# Tuning a nanobody against Ail/OmpX

The target is Ail/OmpX from Enterobacterales.

Target sequence: MKSSIKVATLFMLAGMSGMAAANDTKSTVSLGYAFSNYKGNLSGNSPGANIKYNWEDLNSKWGVIGSVTRTSSDLKINNSDLKGSISHLSVLAGPSYAVSDMVSLYGLVGISHDRIKFPSEIGGADSVNSFAYGAGVRVTPISNWSVDLSYENMRNNRSEKTSEPLKIGTWAIGVGYSF

Starting nanobody, numbered sequentially along the chain: QVQLVESGGGLVQAGGSLRLSCAASGNTGIYSVMGWYRQTPGSQRELVATILIRIGRPAGNTNYVDSVKGRFTISGDNAKNTVYLQMSSLKPEDTAVYYCNLGRVTLRNGPDYDYWGQGTQVTVSS

All structures and outcomes here are computed rather than measured, so real binding may differ.

## Step 1: Y31K and P111D

The binder's Tyr31, in CDR1, rests against the target's Ile116, Phe118 and Asp126 and hydrogen-bonds to that aspartate. Pro111, in CDR3, leans on target Ser43. With Y31K and P111D, predicted affinity falls, and the starting design remains the template.

Lys31 keeps only the Phe118 contact and forms no salt bridge with Asp126, while Asp111 trades packing for a backbone hydrogen bond to Ser43. A flexible lysine probably covers this partly hydrophobic patch less well than a ring, though either substitution could be responsible.

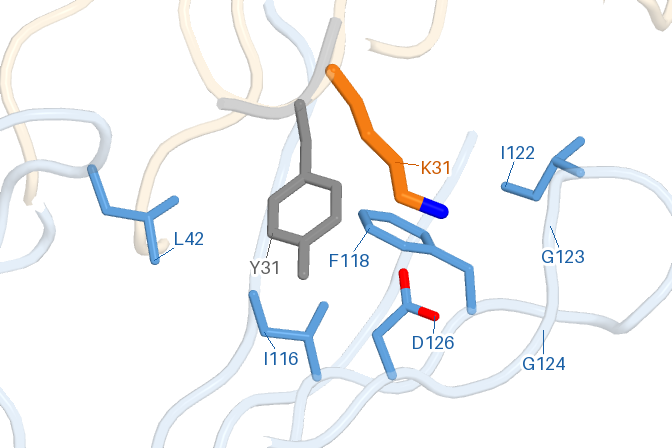
Y31K near target Ile116, Phe118 and Asp126, with the old side chain gray, the new one orange and target residues blue. Dashes in these pictures mark polar contacts in a single prediction; the text counts only contacts that most of the models share.

## Step 2: N27V and N101T

Asn27 in CDR1 only grazes the target's Gly40, Asn41 and Glu164, whereas Asn101 in CDR3 hydrogen-bonds to target Asn79. Replacing them with valine and threonine gives a poorer predicted binder, so the template stays.

Val27 finds no lasting partner, and Thr101 hardly reaches Asn79. Threonine may be too short to supply asparagine's hydrogen bond.

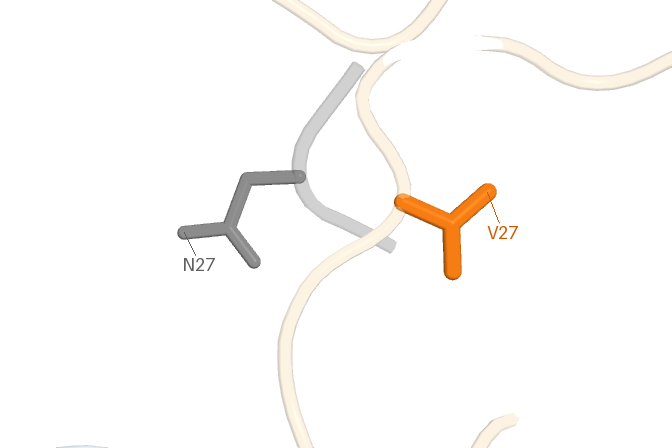
N27V, with the old binder laid onto the new pose and no target residue close enough to draw.

## Step 3: G56T and T106L

Gly56 in CDR2 has no steady contact with the target. Thr106 in CDR3 pairs backbone to backbone with Lys76 on a target strand. The design carrying G56T and T106L is inferior by the score and is dropped.

No reliable pose emerges, so contacts cannot explain the result. Losing glycine's flexibility or threonine's preference for an extended backbone might matter.

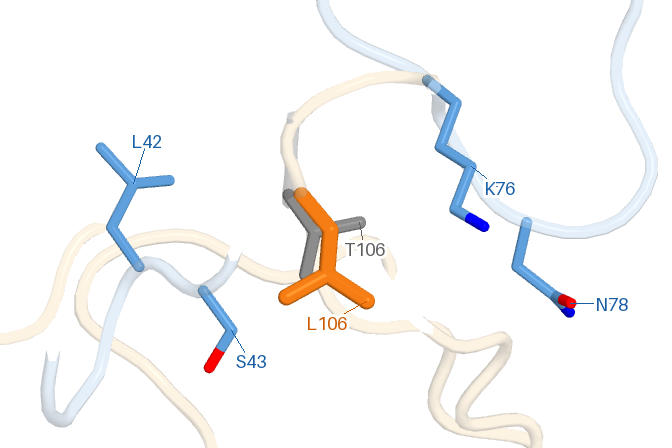
T106L beside target Leu42, Ser43, Lys76 and Asn78.

## Step 4: L107Y and Y113W

Both substitutions enlarge CDR3 residues. Leu107 nestles among the target's Tyr38, Ser43, Gly44, Asn45, Leu75 and Ile86, with a backbone pairing to Ser43. Tyr113 just brushes target Ser43 and Asn78. Predicted binding is weaker, and neither change is kept.

Tyr107 reaches target Ser73 but gives up Asn45, Ile86 and the backbone pairing, while Trp113 stays peripheral. Binder contacts with target Ile122 also disappear. Tyrosine may sit awkwardly in leucine's pocket.

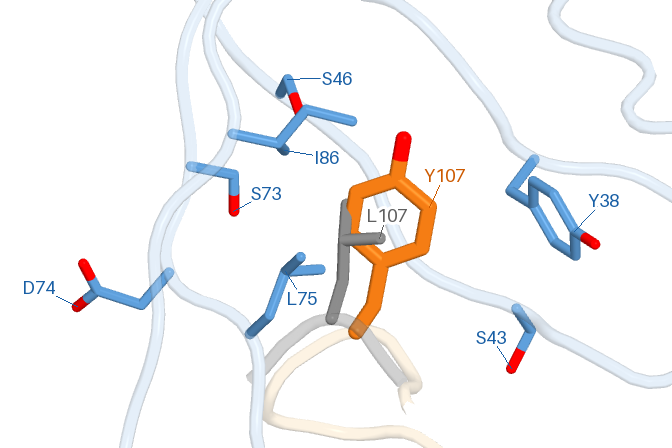
L107Y among target Tyr38, Ser43, Ser73, Leu75 and Ile86.

## Step 5: T106W and G110N

In CDR3, Thr106 and Gly110 both hydrogen-bond to the target's Lys76 through their backbones. With tryptophan and asparagine in their places, the nanobody is expected to be a weaker binder, and the template holds.

Trp106 preserves the pairing but adds no packing for all its bulk. The backbone of Asn110 bonds to target Asn78 instead of Lys76, hinting that the loop has shifted.

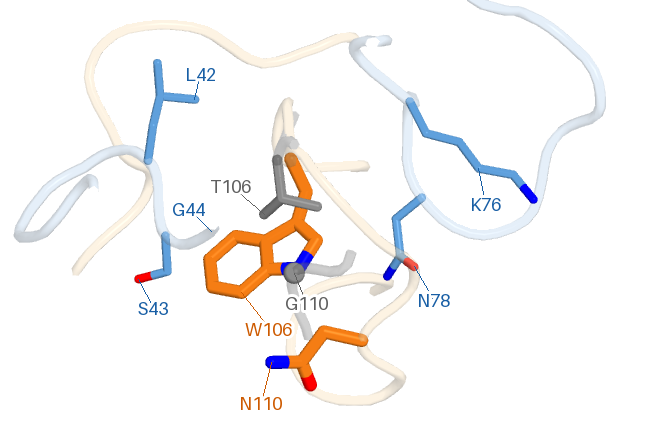
T106W and G110N near target Ser43, Lys76 and Asn78.

## Step 6: R104K and R108N

Arg104 in CDR3 hydrogen-bonds to the backbone of the target's Gly40 and Asn41, and its own backbone bonds to target Asn78. Arg108 pairs with the backbone of target Asp74 and forms a salt bridge with it, but lies near the like charge of target Lys83. After R104K and R108N, predicted affinity is about the same, leaving the template in place.

Lys104 holds only Asn78. Asn108 keeps the backbone pairing and hydrogen-bonds to Lys83. Neither arginine appears essential, and relief of repulsion may offset the lost salt bridge.

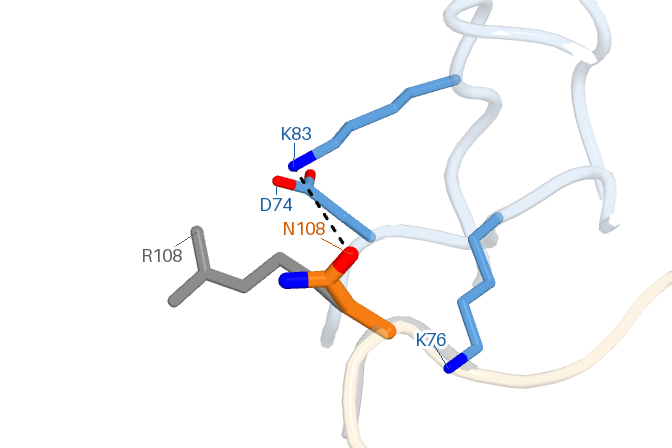
R108N beside target Asp74, Lys76 and Lys83.

## Step 7: L107Y and Y113F

Leu107, seated in the pocket by the target's Tyr38, Leu75 and Ile86, again becomes tyrosine, while the peripheral Tyr113 becomes phenylalanine. The result is a poorer predicted binder and is set aside.

Tyr107 now touches more of the pocket, including target Leu42 and Ser73, yet the backbone pairing with Ser43 is again missing. The binder's Asn109 also lets go of target Asn45. Wider contact evidently need not mean a better fit.

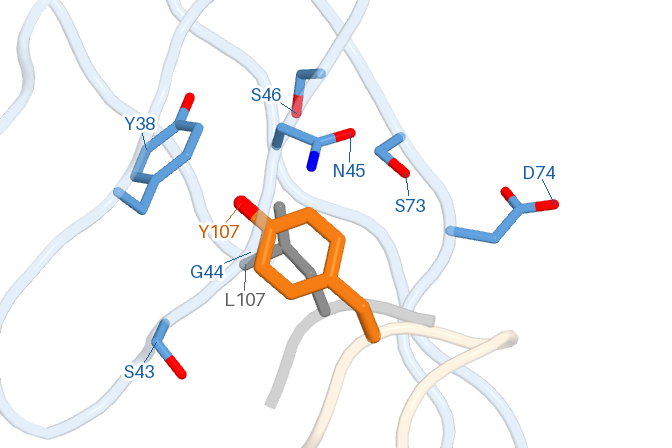
L107Y near target Tyr38, Ser43, Gly44, Asn45 and Ser73.

## Step 8: V33L and R108Y

Val33 in CDR1 touches the target's Ile77, and Arg108 sits between the opposing charges of target Asp74 and Lys83. With V33L and R108Y, predicted affinity rises, and this design becomes the template.

The longer Leu33 extends to target Asn79 and Ile122, and its backbone hydrogen-bonds to Asn79. Tyr108 still pairs with and lies against Asp74, without a positive charge near Lys83. Fuller packing and less repulsion are both plausible contributors.

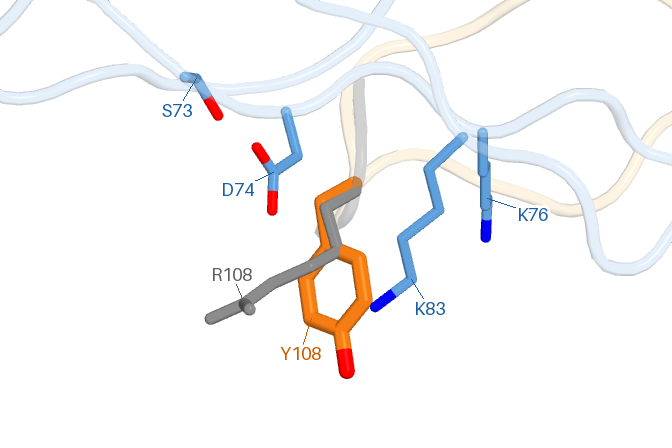
R108Y beside target Ser73, Asp74, Lys76 and Lys83.

## Step 9: G29I and I30Q

In CDR1, Gly29 skims the target's Asn41 and Thr162, while Ile30 packs against target Asn41, Leu42 and Arg158. Substituting isoleucine and glutamine, respectively, makes predicted binding weaker, so the step 8 template stays.

Ile29 makes no stable contact, and Gln30 only grazes the surface. Next door, the binder's Tyr31 loses target Phe118 and Asp126. The pair seems to unseat CDR1, perhaps because the loop needs glycine's flexibility.

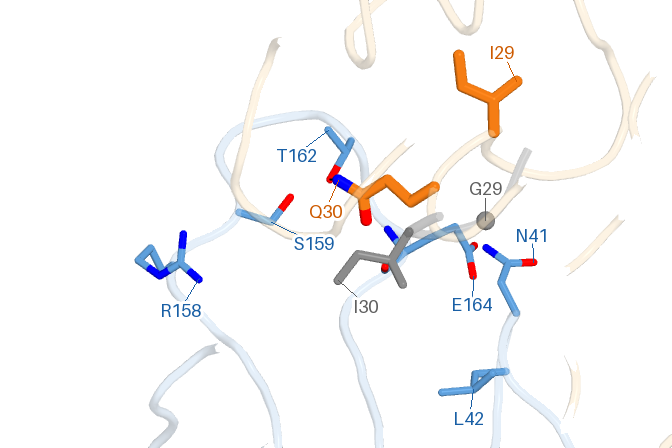
G29I and I30Q near target Asn41, Leu42, Arg158, Thr162 and Glu164.

## Step 10: R57Y and R104Y

Arg57 in CDR2 forms a salt bridge with the target's Asp126 and hydrogen-bonds to the backbone of target Ser127. Arg104 links target Gly40, Asn41 and Asn78. Turning both into tyrosine yields a design that is inferior by the score and is not kept.

Tyr57 scarcely meets Asp126, and Tyr104 retains just the backbone pairing with Asn78. The salt bridge is the likelier loss, since step 6 tolerated giving up the bonds to Gly40 and Asn41.

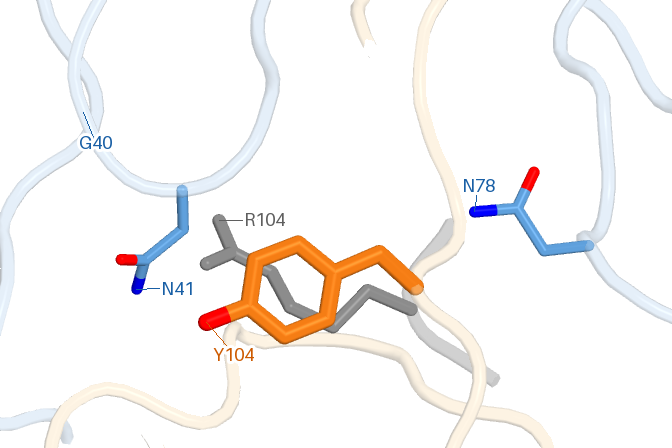
R104Y beside target Gly40, Asn41 and Asn78.

## Step 11: Y31H and L107F

Tyr31 covers the target's Ile116 and Phe118 and hydrogen-bonds to target Asp126 and Arg158. Leu107 fills its pocket and pairs with target Ser43. Y31H with L107F leaves predicted binding essentially unchanged, and the template is retained.

His31 keeps Ile116 and the Asp126 hydrogen bond, both of which lysine lost. Phe107 still reaches target Tyr38, Leu75 and Ile86, though without the Ser43 pairing. That bond alone is therefore unlikely to explain the Tyr107 results, where the hydroxyl or the changes at position 113 may have mattered.

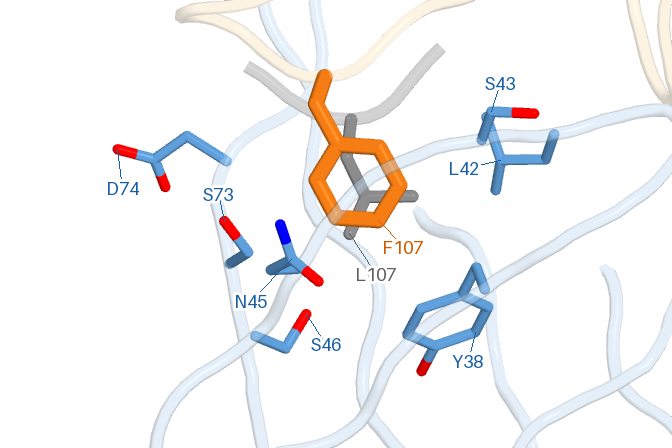
L107F among target Tyr38, Leu42, Ser43 and Ser73.

## Step 12: L33V and Y108P

Leu33 contacts the target's Ile77, Asn79 and Ile122, and Tyr108 pairs with target Asp74. With valine restored at 33 and proline at 108, the design is about level by the score, so Leu33 and Tyr108 stay.

Val33 loses the packing against Asn79 but holds both isoleucines. Proline lacks a backbone NH and drops the Asp74 pairing, yet still rests on that residue and hydrogen-bonds to target Lys76. Both positions seem fairly permissive.

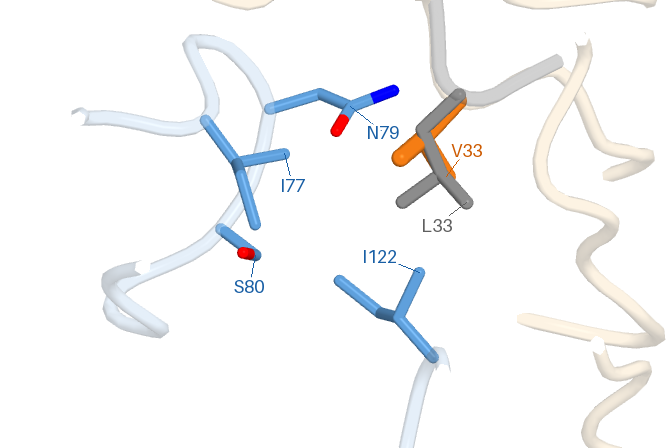
L33V near target Ile77, Asn79, Ser80 and Ile122.

## Step 13: R104N and G110S

Arg104 bonds to the target's Gly40, Asn41 and Asn78, and the backbone of Gly110 bonds to target Lys76. Predicted affinity falls with R104N and G110S, and both are discarded.

Asn104 keeps only the backbone pairing with Asn78. Ser110 maintains the Lys76 bond and adds one to the backbone of target Ser43, but the binder's Thr106 loses its hydrogen bond to Asn78. As in step 5, a side chain at 110 may strain the loop, although neither step isolates it.

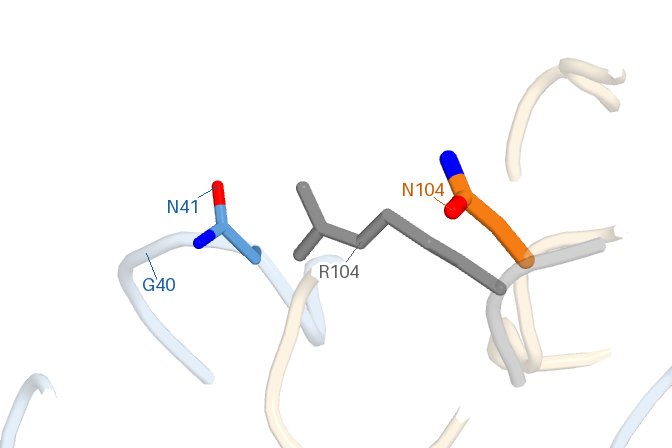
R104N near target Gly40 and Asn41.

## Step 14: L102A and R104I

Leu102 in CDR3 makes only glancing contact with the target's Asn79, while Arg104 bridges target Gly40, Asn41 and Asn78. With alanine at 102 and isoleucine at 104, the nanobody is expected to be a stronger binder and takes over as the template.

Ala102 remains marginal. Ile104 keeps the backbone bonds to Asn78 and gives up Gly40 and Asn41, so no new contact explains the gain. Beta-branched isoleucine may favor the extended backbone that lies along the target, or trimming Leu102 may ease crowding.

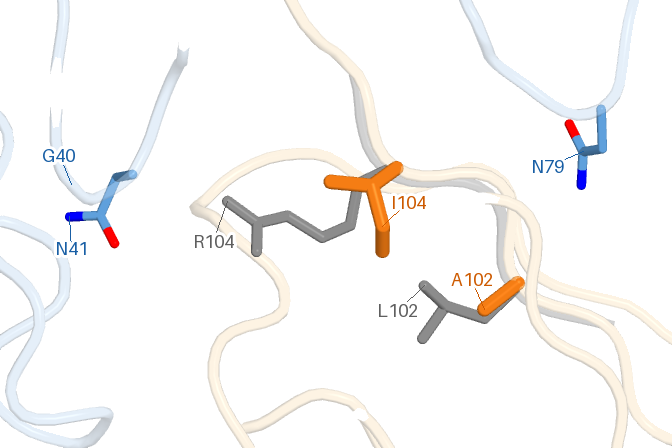
R104I and L102A near target Gly40, Asn41 and Asn79.

## Step 15: I30R and Y113A

Ile30 rests on the target's Asn41 and Arg158, and Tyr113 lightly touches target Asn78. I30R with Y113A produces a better predicted binder, and both are carried forward.

Arg30 pairs backbone to backbone with Asn41, hydrogen-bonds to target Asn41 and Asn156, and packs against Arg158 and Leu166. Its reach and polar tip, unmatched by the shorter Gln30, plausibly outweigh the like charge of Arg158. Ala113 stays peripheral, though removing the ring could also help.

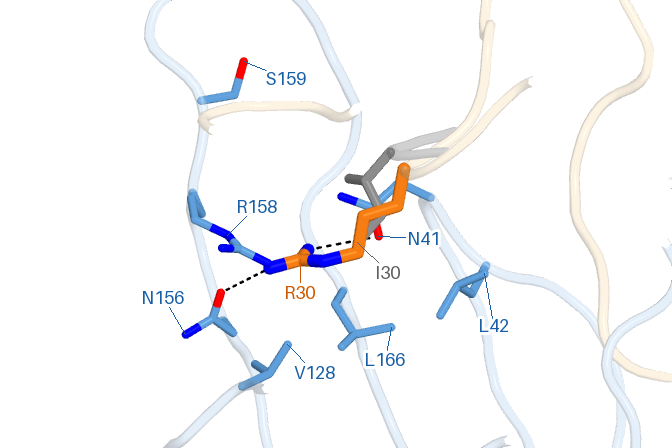
I30R among target Asn41, Asn156, Arg158 and Leu166.

## What this target wants

The best design comes from step 15 and carries I30R, V33L, L102A, R104I, R108Y and Y113A. Its predicted binding is far stronger than the starting design's, and its interface is modelled with confidence.

Final sequence: QVQLVESGGGLVQAGGSLRLSCAASGNTGRYSLMGWYRQTPGSQRELVATILIRIGRPAGNTNYVDSVKGRFTISGDNAKNTVYLQMSSLKPEDTAVYYCNAGIVTLYNGPDADYWGQGTQVTVSS

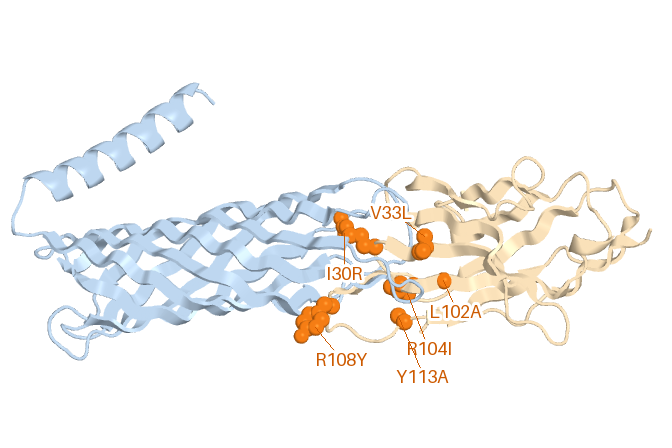
The final complex, with the target pale blue, the binder pale orange and side chains that differ from the start as orange spheres.

The predictions favor a CDR3 whose backbone runs along the target, with binder positions 104, 106 and 108 pairing with target Asn78, Lys76 and Asp74. Isoleucine suits 104, threonine suits 106, and 108 needs no positive charge. Leu107 fills the pocket by target Tyr38, Leu75 and Ile86, where phenylalanine also seems tolerated. Nearby, the binder's Asn101 hydrogen-bonds to target Asn79, and its Asp112 forms a salt bridge with Lys76.

On the target's hydrophobic surface of Ile77, Ile116, Phe118 and Ile122, the predictions favor aliphatic binder residues at 33, 52 and 105, and a ring at 31 that can hydrogen-bond to target Asp126. The binder's Arg57 supplies a salt bridge to that aspartate, and its Arg30 reaches target Asn41 and Asn156.

They lean against tyrosine at binder position 107, lysine at 31, bulk at 106 or 113, and replacing Gly110 or Arg57. Because every substitution came with a partner, these preferences remain inferences.